User: How can an antibody grip a helical surface where acidic side chains, which need polar partners, sit among aromatic and aliphatic ones that favor burial? The target is a plasmid stabilization protein from Pseudomonadota.

Target sequence: MASYQVLNTASYRIDEIYLYSWDQWGEAQAKRYIQGLFDCIEKIAKREVLWKVIPAEYEVSGYYTHYEKHFVYWRELSDGSVGIATILHQSMSIGDRLLEDL

Starting Fv: VH: EVQLVESGGGLVQPGGSLRLSCAASGFTSDYSVVHWVRQAPGKGLEWVASILTDFGYTSYADSVKGRFTISADTSKNTAYLQMNSLRAEDTAVYYCARRELTRIGNFWELKPIDYWGQGTLVTVSS VL: DIQMTQSPSSLSASVGDRVTITCRASQSIGDYLAWYQQKPGKAPKLLIYSADTLQSGVPSRFSGSRSGTDFTLTISSLQPEDFATYYCQQSKSLTSLTFGQGTKVEIK

Co-folded model of the target and the binder:
Amino acid sequence: MASYQVLNTASYRIDEIYLYSWDQWGEAQAKRYIQGLFDCIEKIAKREVLWKVIPAEYEVSGYYTHYEKHFVYWRELSDGSVGIATILHQSMSIGDRLLEDL
Amino acid sequence: EVQLVESGGGLVQPGGSLRLSCAASGFTSDYSVVHWVRQAPGKGLEWVASILTDFGYTSYADSVKGRFTISADTSKNTAYLQMNSLRAEDTAVYYCARRELTRIGNFWELKPIDYWGQGTLVTVSS
Amino acid sequence: DIQMTQSPSSLSASVGDRVTITCRASQSIGDYLAWYQQKPGKAPKLLIYSADTLQSGVPSRFSGSRSGTDFTLTISSLQPEDFATYYCQQSKSLTSLTFGQGTKVEIK
């Protein structure tokens, strides 16, 4: 079984995405979006999706994977598992947020 | 055990400002939705504004947009309604209502609720 | 914006009568509709949520139903304590609400 942890900041972002999506588009749509997000996270833990290295200009180390309207930012933890560090909307200005979240 | 207490109502002149508070106790959820609902004398219920706590997402009725601001202080478990540029038609009893969110697996459910305050009267008159 | 059209605005009925109040939503709201009872000088009291689910402690003579965007509150046998104004309320989104105009139920 592939191992991952959703770190505290990412957990808060997932809650935010779910509740915002519910408020805008309804509960059913929000549930579908979040289930797909967790499916993506499981694939990240198995290395079964494409990923990219965070560009050096942001001065943090880690990877990201595209899911729908969001980017999932992640890294390997010291025990070899995947840590989901944050999840940001694709339209966000990300520099300071990545430094804070990673 | 669960309580909502509104405060801050009173008499104010047209064009004036007033800040309402809704203090909550006995709620245990990390997130909630707070609603302000008003009722003018002899009239029906009118939704005014709402906030999803912690995240600060808000909605306003068209009749109050630009004049009223809802906010929350989660450390005090209190929501506020800042009412500016008050008009005679804003005269009403203002109720707060709160709905809790409960985590179920990877999702949240909005609990069925019946938690209303007793209301606070706002009178806008010369 | 979702409008809720409630009817009738008032009605007179006798104890024991079956009373029906309707609300129509201007667009689909699924089952995100609640019914409230309000007596003079009191805050509203929740009767029905999710269109047809009876709130704990509410008498079984109250029931709710949905057909598309049409919603019905039924009181199967009106009691003297049921004199009140009744409101429907939609909550399709978390933060936006709309109430119907209300139905005042008076005894003959």
């Amino acid at each position: 079984m592939a191992s991952y942890q959703v770190l505290n900041t990412a957990s808060y972002r997932i809650d935010e995405i779910y509740l915002y999506s519910w408020d805008q588009w309804g509960e059913a749509q929000a549930k579908r979006y979040i289930q797909g997000l967790f499916d993506c996270i499981e694939k990240i833990a198995k290395r079964e999706v494409l990923w990219k290295v965070i560009p050096a200009e942001y001065e943090v180390s880690g990877y990201y994977t595209h899911y729908e309207k969001h980017f999932v930012y992640w890294r390997e933890l010291s025990d070899g598992s995947v840590g989901i560090a944050t999840i940001l909307h694709q339209s966000m200005s990300i520099g300071d947020r990545l430094l804070e979240d990673l | 055990e669960v309580q909502l207490v509104e405060s801050g109502g009173g008499l104010v002149q047209p064009g004036g400002s007033l800040r309402l508070s809704c203090a909550a106790s006995g709620f245990t959820s990390d997130y909630s939705v707070v609603h302000w609902v008003r009722q003018a004398p002899g009239k029906g219920l009118e939704w005014v504004a709402s906030i999803l706590t912690d995240f600060g997402y808000t909605s306003y009725a068209d009749s109050v947009k630009g004049r009223f601001t809802i906010s929350a202080d989660t450390s005090k478990n209190t929501a506020y309604l800042q009412m500016n540029s008050l008009r005679a038609e804003d005269t009403a009893v203002y109720y707060c209502a709160r709905r809790e969110l409960t985590r179920i697996g990877n999702f949240w459910e909005l609990k069925p609720i019946d938690y209303w305050g007793q209301g606070t009267l706002v009178t806008v008159s010369s | 914006d979702i409008q809720m059209t409630q009817s009738p605005s008032s009605l007179s009925a006798s104890v024991g009568d079956r009373v029906t109040i309707t609300c129509r939503a201007s667009q689909s709201i699924g089952d995100y509709l609640a019914w409230y009872q309000q007596k003079p000088g009191k805050a509203p009291k929740l009767l029905i949520y999710s269109a047809d689910t009876l709130q704990s402690g509410v008498p079984s003579r109250f029931s709710g139903s949905r057909s598309g965007t049409d919603f019905t509150l039924t009181i199967s046998s009106l009691q003297p304590e049921d004199f009140a104004t009744y409101y429907c309320q939609q909550s399709k989104s978390l933060t936006s609400l709309t109430f119907g105009q209300g139905t005042k139920v008076e005894i003959k």

Reply: It has to combine nonpolar packing with well-placed hydrogen bonds and charges. All structures and binding effects here are inferred by computation, not observed. H: and L: mark the antibody's heavy and light chains, each numbered sequentially, and unprefixed residues belong to the target. Each design is built on and compared with the incumbent, the best so far.

User: What do H:Y31A, H:L52F and H:F107Y do?

Reply: Together they are predicted to impair binding. In CDR-H1, alanine gives up the tyrosine's hydrogen bond to D15 and its packing against D15 and L19. H:F52 still meets L19, and H:Y107 adds a hydrogen bond to Q35, but H:W108 and L:L94 each lose a contact. Removing the CDR-H1 ring is a plausible cause.

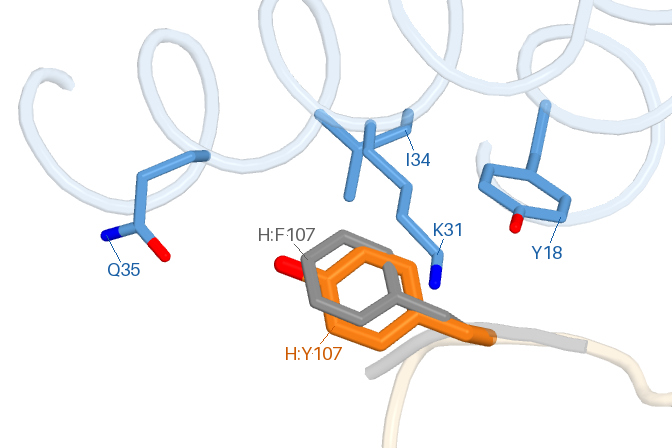
H:F107Y beside Y18, K31, I34 and Q35, with the old side chain gray, the new one orange and target residues blue. Each close-up shows one of several predicted models, with close polar atoms joined by dashes; only those that persist from model to model count as bonds in the text.

User: And H:F55L, H:E109N and L:L94Q?

Reply: Binding is predicted to be severely impaired, and no reliable pose emerges. In the incumbent, H:F55 of CDR-H2 covers Y12, D15, E16 and L19, while L:L94 of CDR-L3 rests against L19, W22 and D23. H:E109 only grazes W22. Shrinking one nonpolar anchor and making another polar may explain the loss.

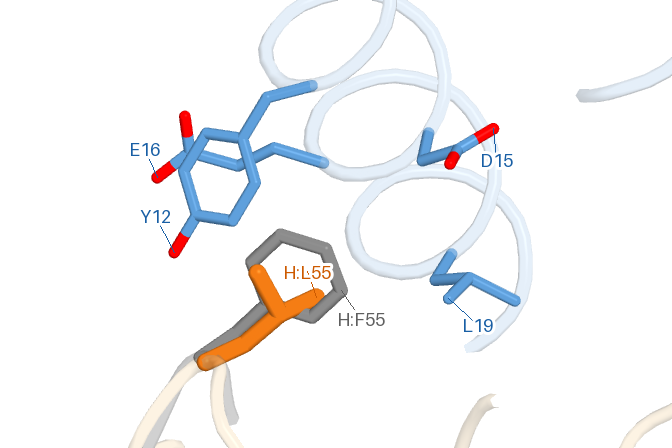
H:F55L with Y12, D15, E16 and L19.

User: How about H:F55A, H:Y57S and L:S96T?

Reply: These are predicted to impair binding greatly. H:A55 makes no lasting contact. H:S57 hydrogen-bonds to D23 but abandons the tyrosine's bond to E16 and packing on E16 and Y20. L:T96 loses a marginal contact with D23. Small side chains probably leave too much of the helix uncovered.

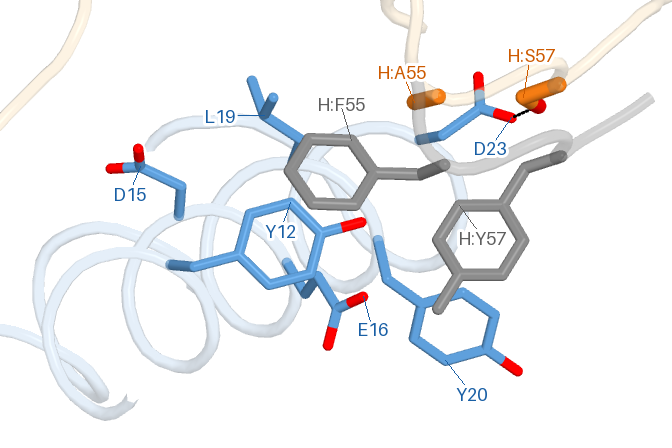
H:F55A and H:Y57S with Y12, D15, E16, L19, Y20 and D23.

User: What about H:Y31W, H:E109I and L:Y32N?

Reply: The prediction is strongly impaired binding. H:W31 merely brushes D15, and L:N32 in CDR-L1 loses the hydrogen bond to E27. H:I109 stays peripheral, while H:F107 slips off I34. Both tyrosines had reached carboxylates, a role their replacements apparently do not fill.

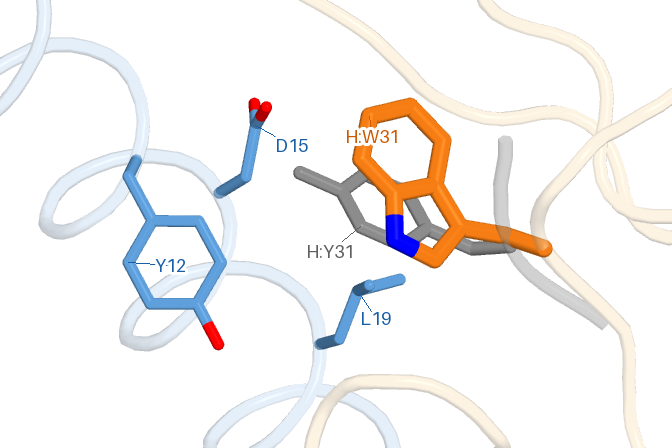
H:Y31W with Y12, D15 and L19.

User: What happens with H:Y57R and L:L94I?

Reply: Predicted binding is essentially unchanged, so the incumbent stays. Arginine trades E16 for a salt bridge to D23 and a hydrogen bond to L19's backbone, retaining Y20. Isoleucine keeps the packing on L19 and W22 and the backbone bond to D23, though it stops packing on D23 and H:Y31 leaves L19. Gains and losses may cancel.

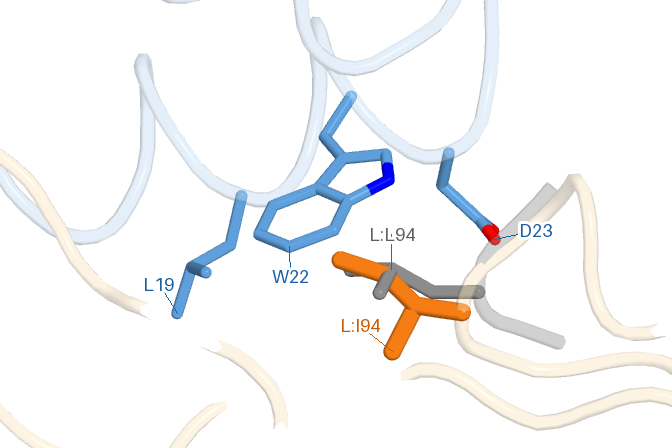
L:L94I with L19, W22 and D23.

User: And H:E109R, L:L94F and L:S96T?

Reply: They are predicted to impair binding sharply, with no trustworthy pose. H:E109 and L:S96 had little contact to lose. A rigid ring may not fit where L:L94 meets L19 and W22, though the charge reversal could also matter.

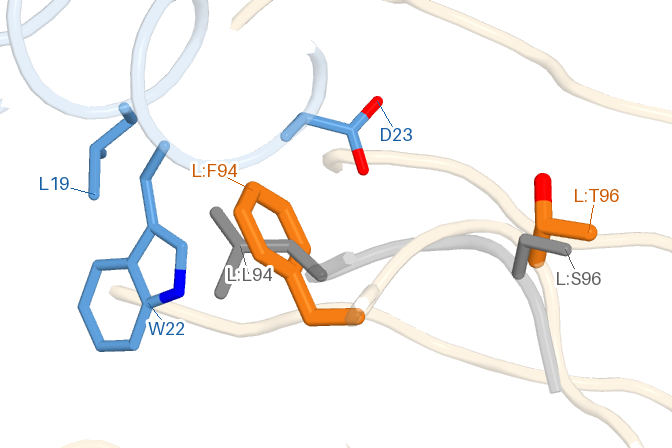
L:L94F and L:S96T overlaid on the earlier design's pose, with L19, W22 and D23.

User: How does H:F107Y fare with L:Y32R?

Reply: The pair is predicted to leave binding about the same and is not kept. In CDR-H3, H:Y107 preserves packing on Y18, K31 and I34 and bonds to Q35. L:R32 forms a salt bridge with E27 but approaches the positive K31, and H:W108 loses L19. Those costs may offset the new bonds.

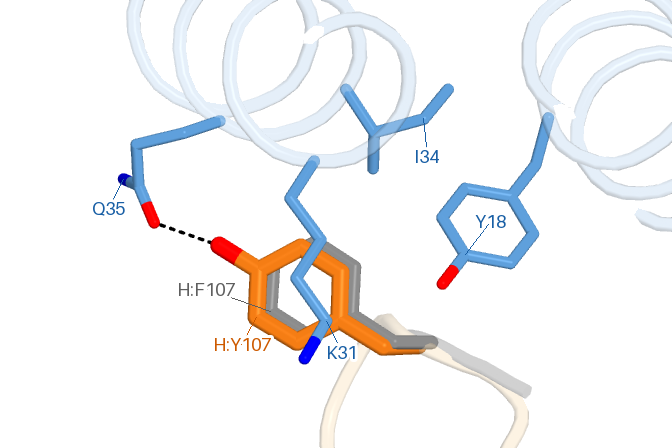
H:F107Y with Y18, K31, I34 and Q35.

User: What of H:Y57G, H:F107W and L:S93A?

Reply: This design is predicted to impair binding. Glycine forfeits E16 and Y20, and tryptophan, despite its size, keeps Y18 and K31 but misses I34. L:A93 contacts D23 as serine did, so the heavy-chain losses are likelier causes.

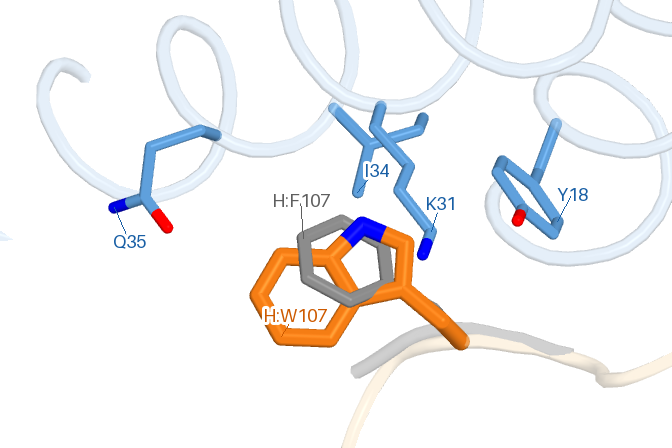
H:F107W with Y18, K31, I34 and Q35.

User: And H:Y57R with L:K92W and L:T95Q?

Reply: Impaired binding is predicted. L:W92 gains a backbone bond to W22 and packs against W25 and G26. However, L:Q95 retains only the backbone bond to D23, losing threonine's side-chain bond and packing. H:R57 leaves E16, here without bridging to D23. Poorer pairing with these acids may outweigh the added surface.

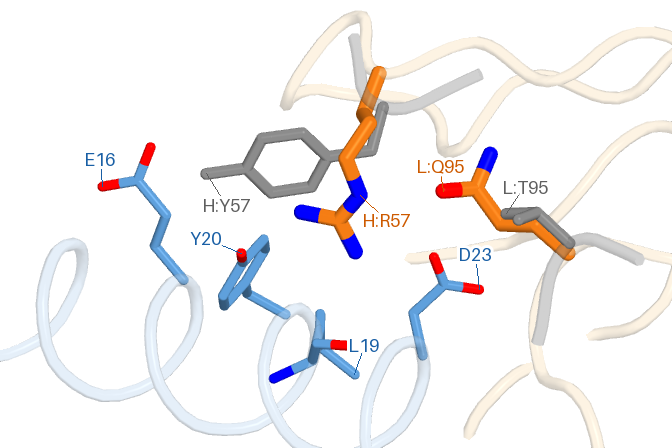
H:Y57R and L:T95Q with E16, L19, Y20 and D23.

User: What follows from H:L52Y and L:S93Y?

Reply: They are predicted to impair binding, and the antibody adopts a different pose. H:Y52 leaves L19 to bond with S11 and pack on F38, while L:Y93 leaves D23 and skims N8. The original arrangement may lack room for one or both rings.

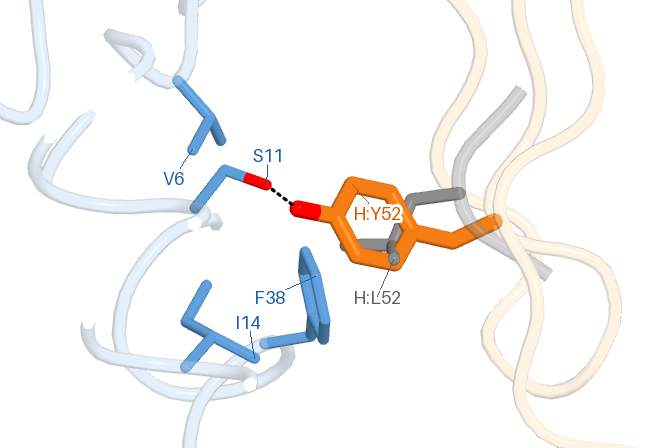
H:L52Y with V6, S11, I14 and F38, the old binder overlaid on the new pose.

User: How do H:L101F and L:S93K fare?

Reply: They are predicted to improve binding, and this design becomes the incumbent. In CDR-H3, phenylalanine keeps L19 and also reaches W22. L:K93 packs against D23 without a salt bridge, though its charge may suit this acidic region. H:E109 gains a salt bridge to K31, while H:W108 loses L19. Broader nonpolar coverage could help, but neither mutation is isolated.

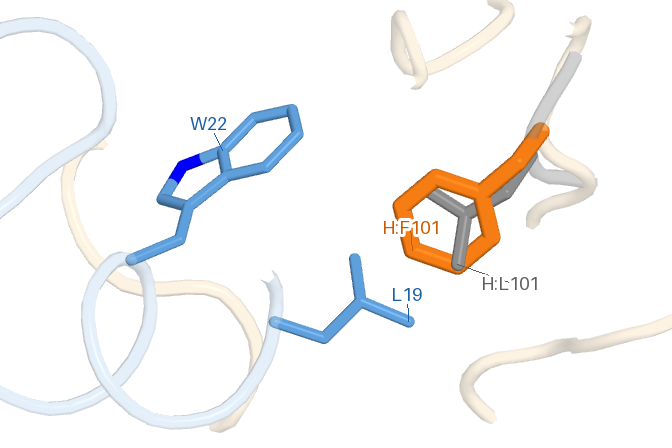
H:L101F with L19 and W22.

User: What about H:N106I, H:W108F and L:D52T?

Reply: Binding is predicted to improve, making this the new incumbent. Asparagine met only F38, whereas H:I106 spans I34, Q35 and F38, a largely nonpolar patch suited to isoleucine. H:F108 lacks the indole's hydrogen bond to D15 but regains L19. L:T52, like the aspartate, has no persistent contact. Elsewhere, H:D54 regains a backbone bond to Y12, H:F101 loses W22, and the H:E109 salt bridge disappears. Better packing plausibly compensates, though the credit cannot be divided.

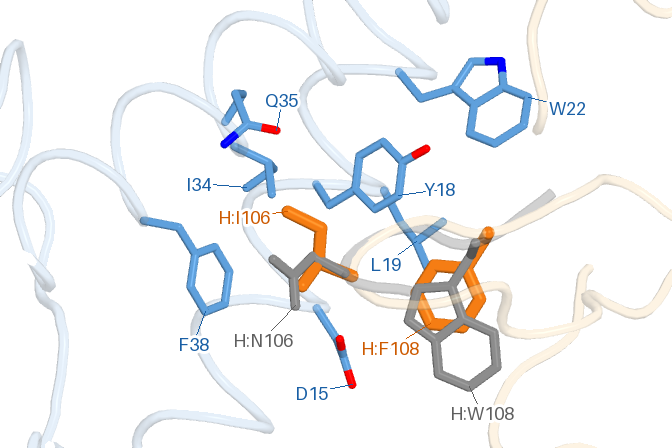
H:W108F and H:N106I with D15, Y18, L19, W22, I34, Q35 and F38.

User: And H:F55I, H:R103N and H:F108V?

Reply: A large impairment of binding is predicted, with no dependable pose. All three original residues contact D15: H:R103 through a salt bridge, the rings through packing that extends to Y12, E16, Y18 and L19. Removing the countercharge and both rings probably dismantles this cluster.

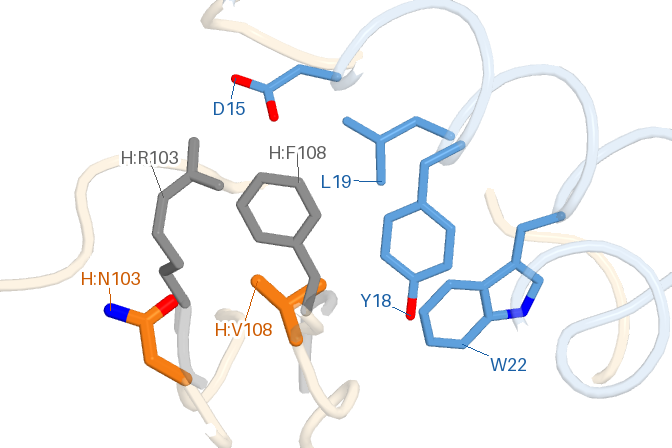
H:F108V and H:R103N with D15, Y18, L19 and W22.

User: What do H:F55L and H:I106F do?

Reply: The pair is predicted to impair binding. H:L55 keeps Y12 and E16 but exchanges D15 for L19, while its neighbors H:D54 and H:Y57 lose their bonds to Y12 and E16. H:F106 retains F38 but swaps I34 and Q35 for V6. Although H:F101 recovers W22, both mutated sites seem to fit less well.

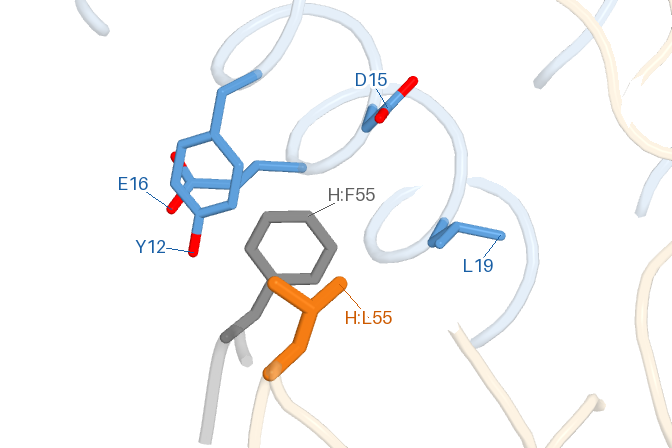
H:F55L with Y12, D15, E16 and L19.

User: How about H:L52Y, H:F101Q and L:Y32F?

Reply: These are predicted to impair binding drastically, and the pose is unresolved. H:L52 and H:F101 both lie against L19, which bulkier or more polar replacements may not suit. L:F32 also lacks the hydroxyl that bonded to E27. Any of these could contribute.

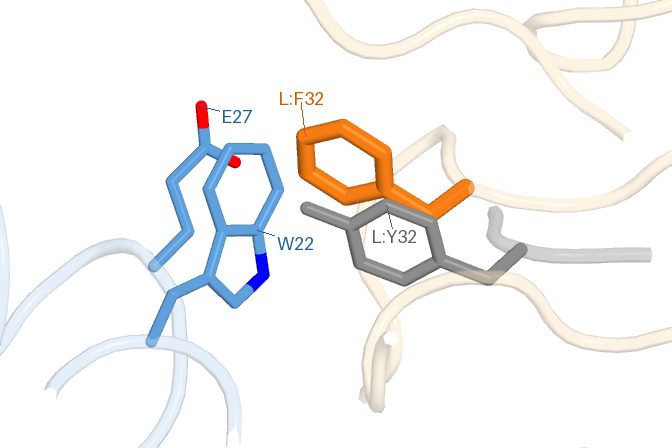
L:Y32F with W22 and E27.

User: Which design is best overall, and what does this target want?

Reply: The best carries H:L101F, H:N106I, H:W108F, L:D52T and L:S93K. It is predicted to improve binding over the start, with a confidently modelled interface.

Final sequence: VH: EVQLVESGGGLVQPGGSLRLSCAASGFTSDYSVVHWVRQAPGKGLEWVASILTDFGYTSYADSVKGRFTISADTSKNTAYLQMNSLRAEDTAVYYCARREFTRIGIFFELKPIDYWGQGTLVTVSS VL: DIQMTQSPSSLSASVGDRVTITCRASQSIGDYLAWYQQKPGKAPKLLIYSATTLQSGVPSRFSGSRSGTDFTLTISSLQPEDFATYYCQQSKKLTSLTFGQGTKVEIK

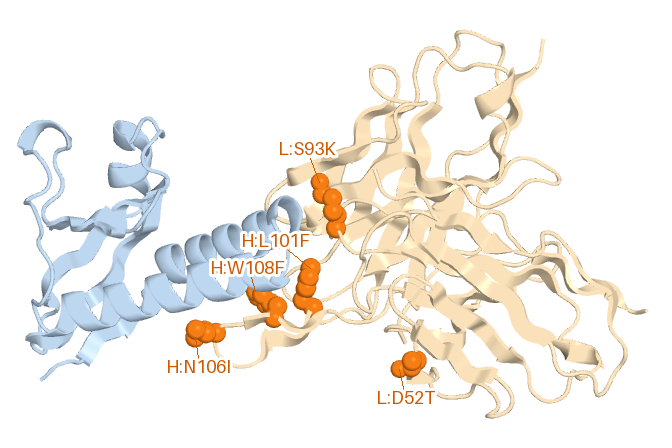
The whole final complex, with the target pale blue, the binder pale orange and side chains that differ from the start as orange spheres.

The predictions favor nonpolar cover around L19 from H:L52, H:F101, H:F108 and L:L94, with H:L110 against W22. They favor phenylalanine at H:55 over Y12, D15 and E16, phenylalanine or tyrosine at H:107 against Y18, K31 and I34, and isoleucine at H:106 by F38. The acids are best given partners: H:Y31 and H:R103 for D15, H:Y57 for E16, L:T95 for D23 and L:Y32 for E27.

Because mutations come in groups, individual preferences remain inferences. Still, the predictions argue against shrinking H:F55, putting rings at H:52, replacing L:L94 with polar or aromatic residues, and removing an acid's partner without a compensating contact.